The target is glutaredoxin, and the binder is a nanobody, a single antibody domain, numbered here sequentially along the chain shown.

Target sequence: MSDVQEFIRETVTQHPVVLFMKGTAQFPQCGFSGKAIQILKSCGVKKLVTVNVLEDDEVRQGIKEFSSWPTIPQLYVAGEFIGGSDIMNEMNESGELKTLLEQSGATA

Starting nanobody: EVQLVESGGGLVQTGDSLRLSCAASGSTSNIVWMAWFRQAPGKQRELVARVFRGGLITYADFAKVRFTISRDTAKQTVYLQMSSLRPEDTAVYYCAVLDSDAMYWGQGTQVTVSS

Backbone model:
């Protein structure tokens, strides 16, 4: 069991909403990561934790193994991998994402 | 690659119950979620319910009282139990699966609710 896998598991279980992204919430470094931040802000998220994968290659590769998902960004809600940018957009357009985030306590 | 086989649709009367099934086969170890969508004539396809790999479930507002999604992880099969059916539930119901490569869709199963 790698230390990076344990770090990822602890991070996603200890916070209601976690986004693994390229860059920071203030300065996204990729259009997909920027869109993910915009979507989460539009849903009213107050308790967003972000992890910048460009700062740590072990985390960048580790999160792909952790989720079995090949791309960044990756959204976690209540410890559950939800999806990347395309899925976040689909769920946002339908209202599903806002409902899920409200249920997790992330918008209070 | 994931193949989806849907079953359980049909013609029923208002107030009836119906259970839809969707069996996923092929390379199913990387499934992120399984879901039911529906499309009524002249309307856009809309989510009914989704179950994530870890067991988290979401419902559309119209579905959360009358419909229940469940998953048999051993069979990689997702079910939709529909109760108290109404004519407005008439639609083609589609199974969908997301894995690490793509989103896969079934061919759909028709549900028709007569008054």
């Amino acid at each position: 069991m790698s230390d990076v896998q344990e770090f990822i598991r602890e991070t996603v279980t200890q916070h209601p909403v976690v986004l693994f992204m390229k860059g920071t919430a203030q300065f996204p470094q990729c259009g997909f990561s920027g869109k993910a931040i915009q979507i989460l802000k539009s849903c009213g998220v107050k308790k967003l934790v972000t992890v910048n994968v460009l700062e740590d290659d072990e985390v960048r590769q580790g999160i792909k193994e952790f989720s079995s998902w090949p791309t960044i960004p990756q959204l976690y809600v209540a410890g559950e991998f939800i999806g990347g940018s395309d899925i976040m957009n689909e769920m946002n357009e339908s209202g599903e994402l806002k409902t899920l985030l409200e249920q997790s306590g992330a918008t209070a | 690659e994931v193949q989806l086989v849907e079953s359980g649709g049909g013609l029923v009367q208002t107030g009836d119950s119906l259970r839809l099934s969707c069996a996923a086969s092929g390379s199913t170890s990387n499934i992120v979620w399984m879901a039911w969508f529906r499309q009524a004539p002249g309307k856009q396809r809309e989510l009914v319910a989704r179950v994530f790999r870890g067991g988290l479930i979401t419902y559309a507002d119209f579905a959360k009282v009358r419909f229940t999604i469940s998953r048999d992880t051993a069979k990689q099969t997702v079910y939709l139990q529909m109760s108290s059916l109404r004519p407005e539930d008439t639609a083609v119901y589609y199974c969908a699966v997301l894995d690490s490569d793509a989103m896969y869709w079934g061919q759909g199963t028709q549900v028709t609710v007569s008054s």

Everything below, structures and outcomes alike, was computed by a structure prediction model rather than measured, and may not reflect real binding.

The first trial took the starting nanobody as its template, the best design so far, against which each new variant is compared. The substitution was M103R, in CDR3. Met103 sat near the target's Ile87 and Glu90, two residues on a helix, but made only slight contact with either. Due to M103R, the interaction is predicted to be strongly reinforced, and the variant became the new template. In the model, Arg103 forms a salt bridge with the target's Glu90. The likely reason is charge: a positive side chain now faces a negative one where an uncharged side chain had done little.

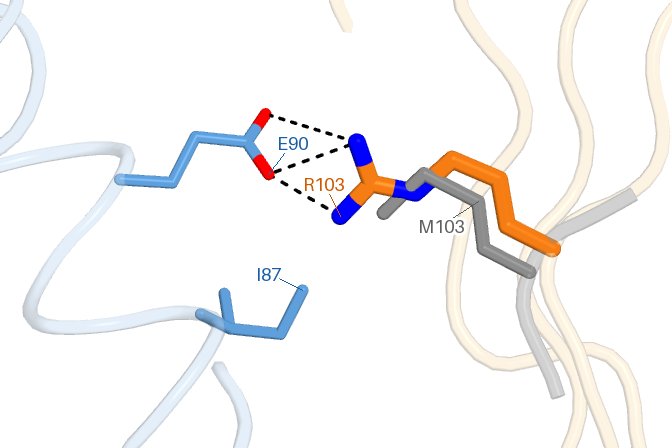
M103R in CDR3 of the binder, with the old side chain in gray, the new one in orange and the target's Ile87 and Glu90 in blue. Throughout, dashed lines are the polar contacts of just the one model drawn; the description keeps to bonds found in a majority of the models.

The second trial combined R50E/L56V/L98E. In the template, Arg50 in CDR2 made salt bridges with the target's Glu90 and Glu96. Leu56, also in CDR2, packed against Glu80 and Leu100 and gave a backbone hydrogen bond to Glu80, while Leu98 in CDR3 packed against Trp69 and Ile87. If R50E/L56V/L98E is engineered into this binder, the target is predicted to find it a much looser partner, so the template stayed. The model could not place the variant reliably, so there are no new contacts to read. R50E probably hurt, since it sets a negative charge where two target glutamates had been paired with a positive one, but the trial cannot separate it from the other two.

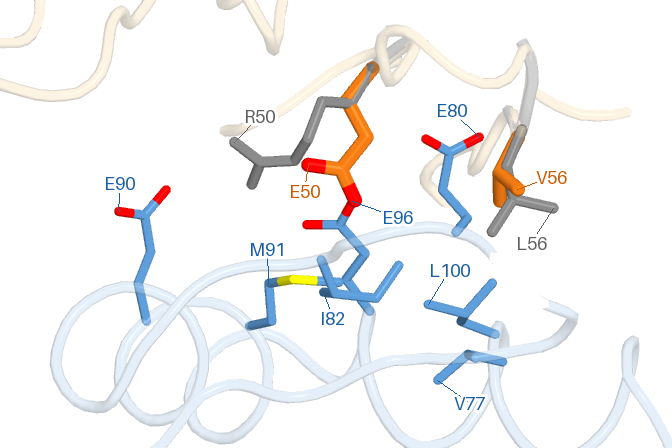
R50E and L56V, with the variant laid onto the earlier design's pose, near target residues including Glu80, Glu90, Glu96 and Leu100.

Next came N30Y/F52Y/G55T. Asn30 in CDR1 only grazed the target's Ser68. In CDR2, Phe52 packed against Glu80, Ile82 and Met91, and Gly55 used its backbone to hydrogen-bond with Glu80. Record for N30Y/F52Y/G55T, predicted outcome: a large loss of affinity. The template was kept. No dependable placement emerged for this variant either. All three substitutions add bulk, which may be hard to fit into surfaces already in close contact, though which of them mattered cannot be told.

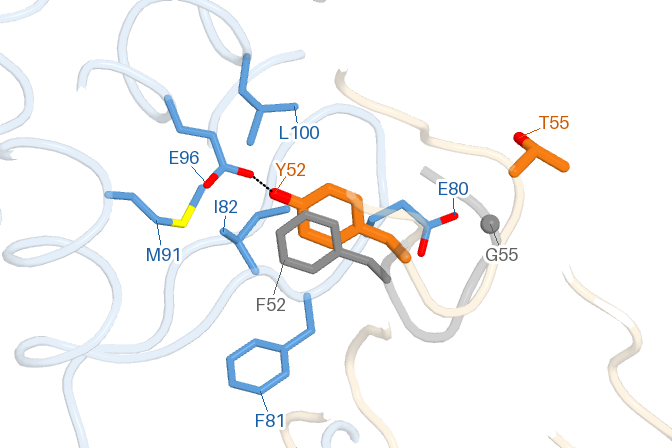
F52Y and G55T in CDR2, near the target's Glu80, Phe81, Ile82, Met91, Glu96 and Leu100.

The fourth trial stayed within CDR3, with L98H/D99L/S100Y. Leu98 packed against the target's Trp69 and Ile87, Asp99 made slight contact with Trp69, and Ser100 packed against Trp69 as well. L98H/D99L/S100Y in the binder is expected to leave affinity for the target about where it was, and the template was not replaced. His98 keeps both of Leu98's partners, and Leu99 still only brushes Trp69. Tyr100 holds on to Trp69 and reaches Pro70 and Thr71 besides. The largely preserved contacts fit the level result, and the extra reach of the tyrosine brought no predicted net benefit in this combination.

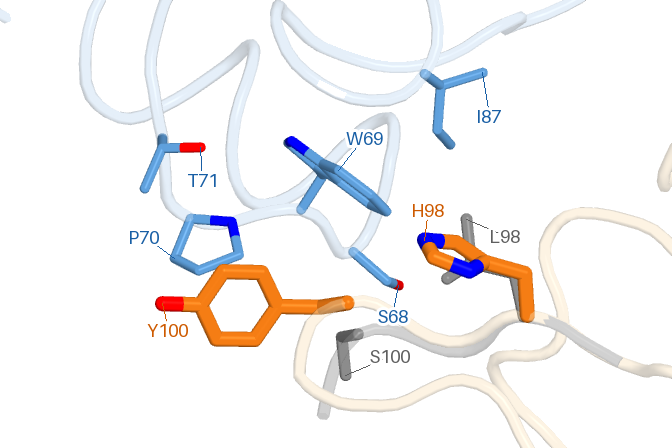
L98H and S100Y in CDR3, near the target's Ser68, Trp69, Pro70, Thr71 and Ile87.

V32M/W33F/F52H followed. In CDR1, Val32 packed against the target's Trp69 and Phe81, and Trp33 against Ile87. In CDR2, Phe52 lay against Glu80, Ile82 and Met91. Due to V32M/W33F/F52H, the interaction is predicted to be plainly reinforced, and this triple variant became the new template. Met32 and Phe33 keep the partners of the residues they replaced, and His52 keeps Ile82 and Met91 but not Glu80. Elsewhere there was a trade. The binder's Phe37 now packs on Glu90, Leu47 on Ser94 and Thr58 on Met91, while the backbone hydrogen bonds from Gly55 and Leu56 to Glu80 disappear. A slightly different fit of the whole surface may explain the gain, but no single substitution can be given the credit.

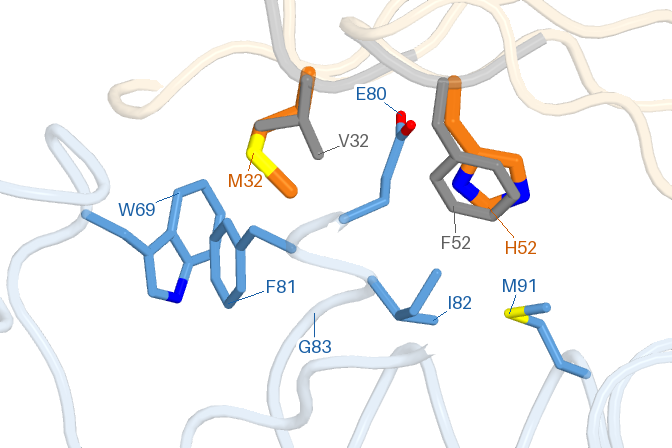
V32M and F52H, near the target's Trp69, Glu80, Phe81, Ile82, Gly83 and Met91.

The sixth trial tested T58P/D99P/S100T. Thr58, in CDR2, was well occupied in the template: it packed against the target's Met91, Glu96 and Leu100 and hydrogen-bonded with Glu96. In CDR3, Asp99 made slight contact with Trp69, and Ser100 packed against that same tryptophan. If T58P/D99P/S100T is engineered into this binder, the target is predicted to find it a far looser partner, and the template carried on unchanged. The model gave no trustworthy arrangement. Proline has no hydroxyl with which to replace threonine's hydrogen bond to Glu96, which may be part of the loss, but two prolines and a threonine arrived together.

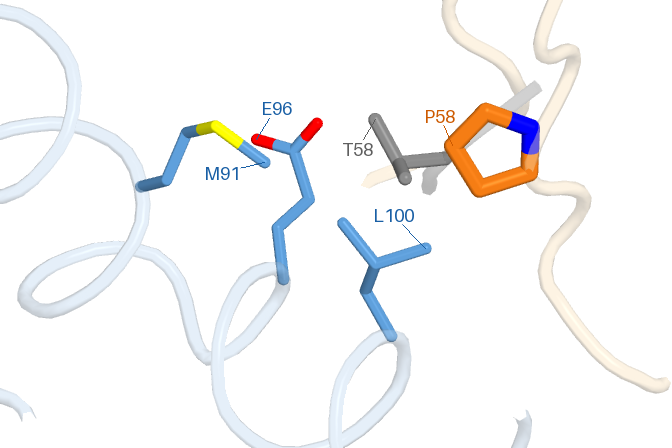
T58P in CDR2, near the target's Met91, Glu96 and Leu100.

Thr58 was changed again in L56K/T58R, along with its CDR2 neighbor Leu56, which packed against the target's Glu80 and Leu100. Record for L56K/T58R, predicted outcome: a large loss of affinity. The template remained. At first sight two positive side chains might seem welcome beside Glu80 and Glu96, yet the model could not settle on a pose. One plausible reason is that lysine is a poor substitute for leucine's greasy contact with Leu100. The pair was not separated, so that stays a guess.

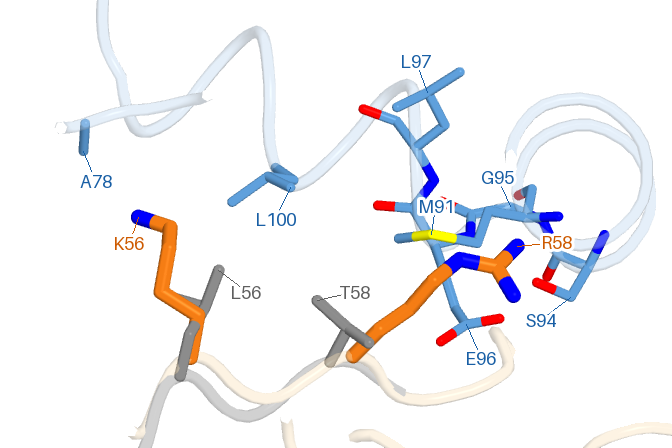
L56K and T58R, with the variant laid onto the earlier design's pose, near target residues including Met91, Glu96 and Leu100.

The eighth trial made one substitution, F33L in CDR1, where Phe33 packed against the target's Ile87. F33L in the binder is expected to lower affinity for the target greatly, so the template kept its phenylalanine. Leu33 still packs against Ile87 and even adds Glu90, but the binder settles differently. Met32 gains Ile82 and Ile87, and Arg50 gains a hydrogen bond to Ser94, while Phe37 loses Glu90 and Leu47 loses both Ser94 and Glu96. Leucine is greasy but smaller than phenylalanine and has no aromatic ring, so it may not fill the same space.

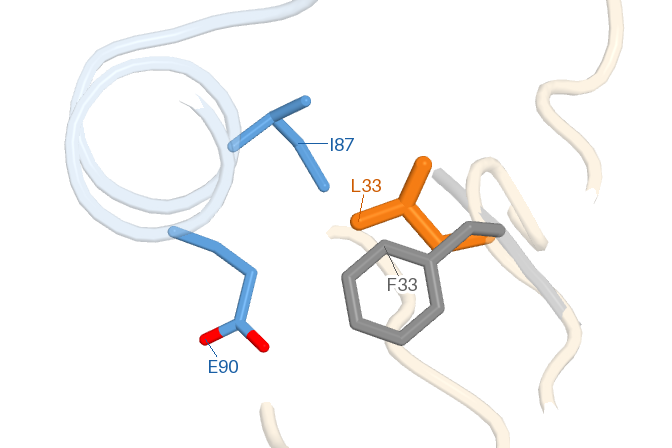
F33L in CDR1, with the old binder laid onto the new pose, near the target's Ile87 and Glu90.

M32V/R103M restored two residues of the starting nanobody. In the template, Met32 packed against the target's Trp69 and Phe81, and Arg103 held its salt bridge with Glu90. Due to M32V/R103M, the interaction is predicted to be badly undermined, and the template stood. No firm pose came out of the model. Losing the positive charge opposite Glu90 is the likelier culprit, since M103R on its own had brought a large predicted gain in the starting nanobody. What M32V contributed is unknown.

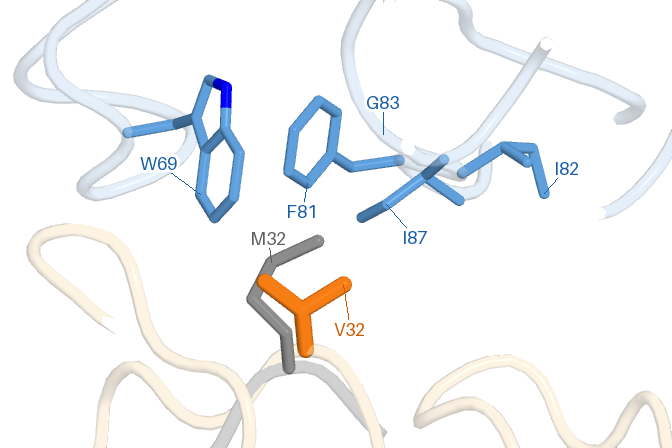
M32V in CDR1, near the target's Trp69, Phe81, Ile82, Gly83 and Ile87.

The tenth trial paired M32G with T58W. Met32 made the same contacts with Trp69 and Phe81, and Thr58 still packed against Met91, Glu96 and Leu100 while hydrogen-bonding with Glu96. If M32G/T58W is engineered into this binder, the target is predicted to find it a much looser partner; the template was retained. Once more the model offered no convincing placement. Glycine has no side chain to lay against Trp69 and Phe81, and tryptophan is far bulkier than threonine, so either change could plausibly have done the damage.

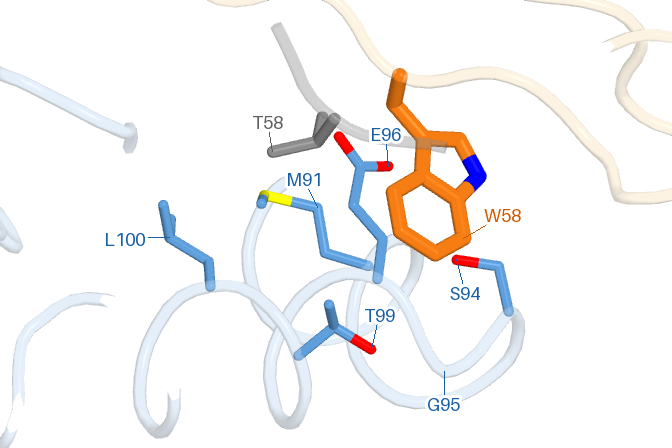
T58W in CDR2, near the target's Met91, Ser94, Gly95, Glu96, Thr99 and Leu100.

F33T returned to Phe33, the CDR1 residue packed against the target's Ile87, and changed nothing else. Record for F33T, predicted outcome: a large loss of affinity. The template was left as it was. Here the model lost its grip on the pose altogether. Threonine is smaller than phenylalanine and partly polar, so it probably offers Ile87 too little greasy surface.

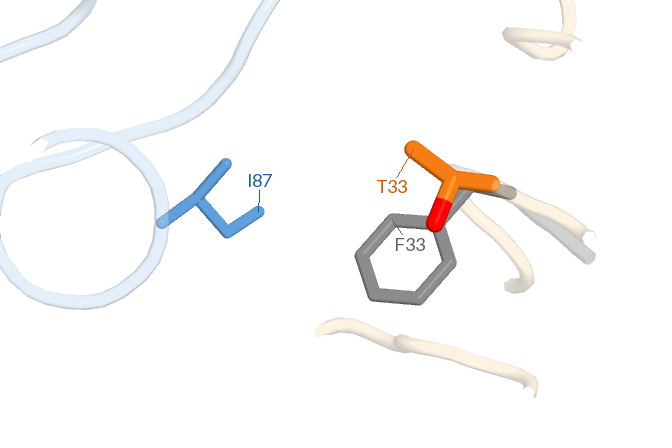
F33T in CDR1, near the target's Ile87.

In N30S/R53N, Asn30 of CDR1 made only slight contact with the target's Ser68, whereas the side chain of Arg53 in CDR2 hydrogen-bonded to the backbone of Ser67. N30S/R53N in the binder is expected to lower affinity for the target greatly, and the template was not changed. The variant had no reliable pose. Asparagine can also form hydrogen bonds, but it is much shorter than arginine and may not reach Ser67. That would make R53N the likelier cause, though the trial does not isolate it.

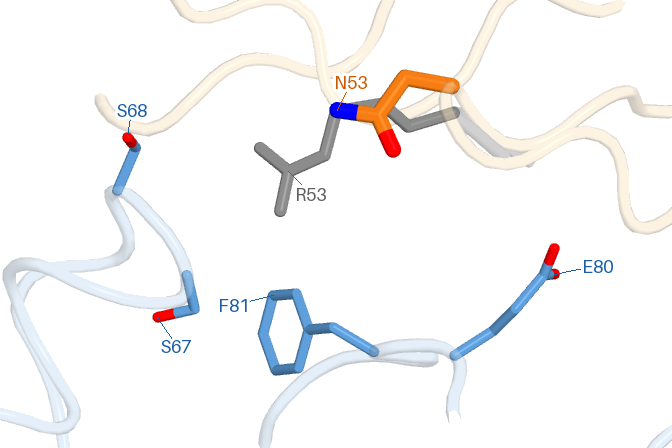
R53N in CDR2, near the target's Ser67, Ser68, Glu80 and Phe81.

The thirteenth trial went back to CDR3 with D99N/D101S. Asp99 only grazed the target's Trp69, and Asp101 had no steady contact with the target. Due to D99N/D101S, the interaction is predicted to be plainly reinforced, and the double variant became the new template. Asn99 touches Trp69 as lightly as before, and Ser101 still touches nothing. Elsewhere, Met32 gains Ile82, and Arg50 now packs against Glu96 as well as bridging to it. The direct contacts do not account for the gain. Removing two negative charges from a loop that faces a glutamate-rich surface may help, but that is an inference.

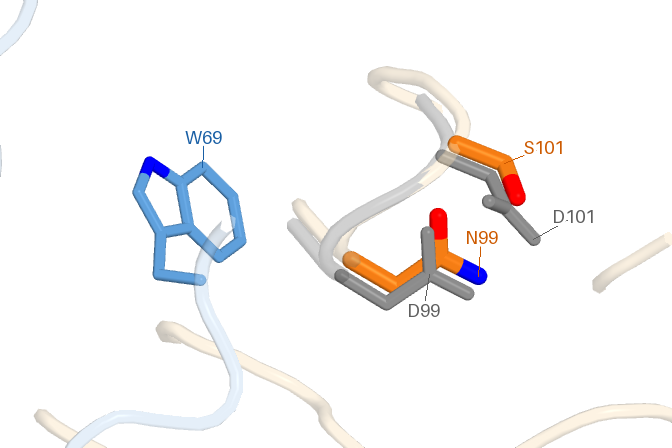
D99N and D101S in CDR3, near the target's Trp69.

R50N/R103K altered both arginines that pair with the target's glutamates: Arg50, bridged to Glu90 and Glu96, and Arg103, bridged to Glu90. If R50N/R103K is engineered into this binder, the target is predicted to find it a far looser partner, so the template held. The model reached no dependable pose. Lysine keeps the positive charge at 103, but asparagine gives it up at 50, which may be the more serious change. The two were not tested apart.

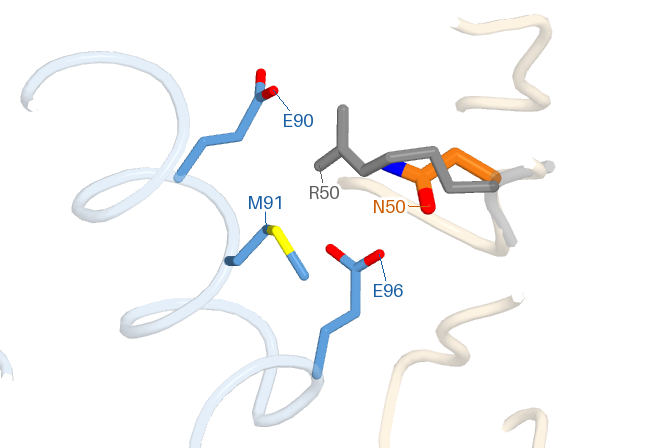
R50N in CDR2, with the variant laid onto the earlier design's pose, near the target's Glu90, Met91 and Glu96.

G54T/S100G came next. Gly54 in CDR2 hydrogen-bonded through its backbone to the target's Glu80, and Ser100 in CDR3 packed against Trp69. Record for G54T/S100G, predicted outcome: a large loss of affinity. The template was kept. Thr54 packs against Leu100 but no longer has the bond to Glu80, and Gly100 lies only loosely near Asp86, Ile87 and Glu90. The binder also shifts: Asn30 gains Trp69, Met32 gains Ile87 and Phe33 gains Met91, while Met32 loses Ile82, Phe37 loses Glu90 and Leu47 loses Ser94. The side chain added at 54 may crowd a spot that suited glycine, but S100G could share the blame.

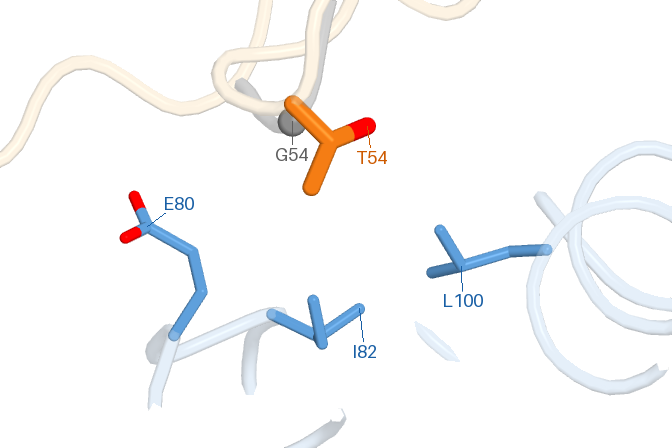
G54T in CDR2, with the old binder laid onto the new pose, near the target's Glu80, Ile82 and Leu100.

The sixteenth trial was I57T alone. Ile57 is in CDR2 but had no steady contact with the target. I57T in the binder is expected to lower affinity for the target greatly, and the template went forward without it. Thr57 touches nothing on the target either, yet three contacts vanish elsewhere: Met32 with Ile82, Phe37 with Glu90, and Thr58 with Leu100. The contacts do not show why. Perhaps the greasy isoleucine helps support the loop from within the binder, a role a more polar residue would fill less well.

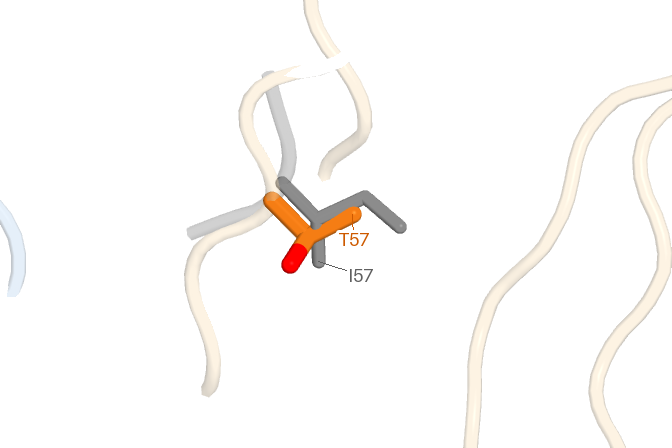
I57T in CDR2, a position with no target residue close enough to be drawn.

N30Y, seen earlier in a group of three, was now tried by itself. Asn30, in CDR1, made slight contact with the target's Ser68. Due to N30Y, the interaction is predicted to be badly undermined, and the template stayed in place. Tyr30 itself gains contacts, packing against Ser68, Trp69 and Pro70. The binder shifts with it, however. Met32 picks up Ile87, Phe33 picks up Met91 and Arg50 packs on Glu90, but Phe37 loses Glu90, and Leu47 loses Ser94 and Glu96. The bulky ring probably wins its own contacts at the expense of the overall fit.

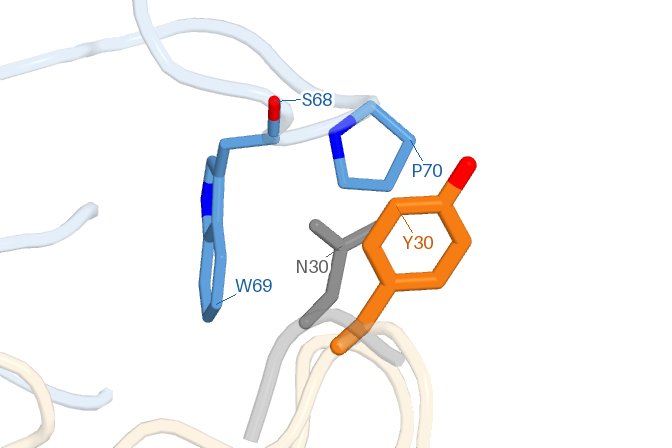
N30Y in CDR1, with the old binder laid onto the new pose, near the target's Ser68, Trp69 and Pro70.

M32A/T58Y/Y59I changed one CDR1 residue and two in CDR2. Met32 packed against the target's Trp69, Phe81 and Ile82. Thr58 packed against Met91, Glu96 and Leu100 and hydrogen-bonded with Glu96, and Tyr59 made slight contact with Gly95 and Glu96. If M32A/T58Y/Y59I is engineered into this binder, the target is predicted to find it a much looser partner, and the template was not replaced. Ala32 keeps Trp69 and adds Ile87 but loses Phe81 and Ile82. Tyr58 packs on Ser94 and Glu96 without the hydrogen bond, and Ile59 has no steady contact. In the shifted pose Phe33 gains Met91, Arg50 hydrogen-bonds with Ser94 and His52 with the backbone of Ile82, but Phe37 and Leu47 lose their helix contacts. Alanine's small side chain may cover too little greasy surface, though the three changes cannot be told apart.

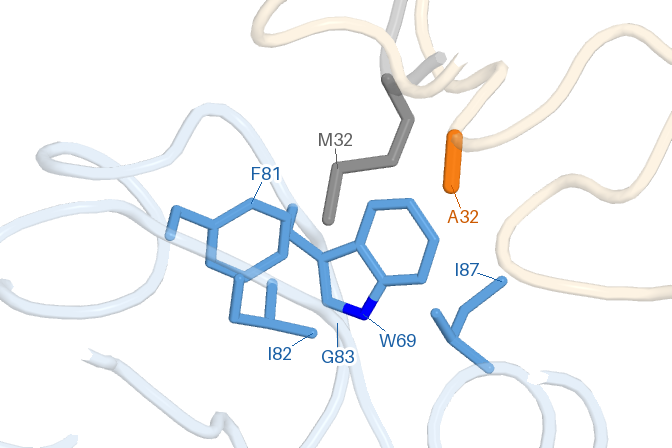
M32A in CDR1, near the target's Trp69, Phe81, Ile82, Gly83 and Ile87.

The best design overall is therefore the D99N/D101S variant from the thirteenth trial. It carries M103R, V32M/W33F/F52H and D99N/D101S together, and is predicted to bind far better than the starting nanobody, with a pose the model holds confidently.

Final nanobody: EVQLVESGGGLVQTGDSLRLSCAASGSTSNIMFMAWFRQAPGKQRELVARVHRGGLITYADFAKVRFTISRDTAKQTVYLQMSSLRPEDTAVYYCAVLNSSARYWGQGTQVTVSS

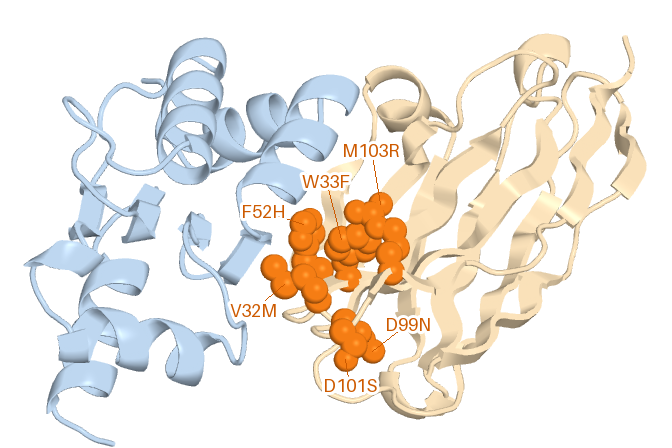
The whole final complex, with the target in pale blue, the binder in pale orange, and the side chains that differ from the start shown as orange spheres.

What do the predictions favor against this target? First, positive charge opposite its helix glutamates. Arg103 pairs with Glu90, and M103R is the one charge change tested alone. Arg50 bridges Glu90 and Glu96, and both variants that removed its charge fared far worse, though always alongside other substitutions. Positive charge is not welcome everywhere, since L56K/T58R also failed in the model.

Second, a greasy patch. Position 33 wants an aromatic side chain against Ile87: tryptophan and phenylalanine both served, while leucine and threonine, each tested alone, were predicted to be much worse. Position 32 seems to suit methionine, lying against Trp69, Phe81 and Ile82. Valine, glycine and alanine there all appeared in losing combinations, so that preference is less certain. Leu98 and Ser100 also rest on Trp69, and this part of CDR3 tolerated L98H/D99L/S100Y with little predicted change.

Third, a compact CDR2. Thr58, which both packs and hydrogen-bonds with Glu96, was in every losing variant that replaced it, whether with proline, arginine, tryptophan or tyrosine, though never alone. Gly54 offers its backbone to Glu80, and Arg53 reaches the backbone of Ser67; both look worth keeping, on similarly shared evidence. Ile57 deserves protection even though it touches nothing on the target.

Finally, the predictions advise against judging a substitution by its own contacts alone. N30Y gained several and still came out far worse, as the contacts of Phe37 and Leu47 with the target's helix fell away. Softening the negative charge of CDR3, as D99N/D101S did, looks more promising than adding bulk at the edge of the interface.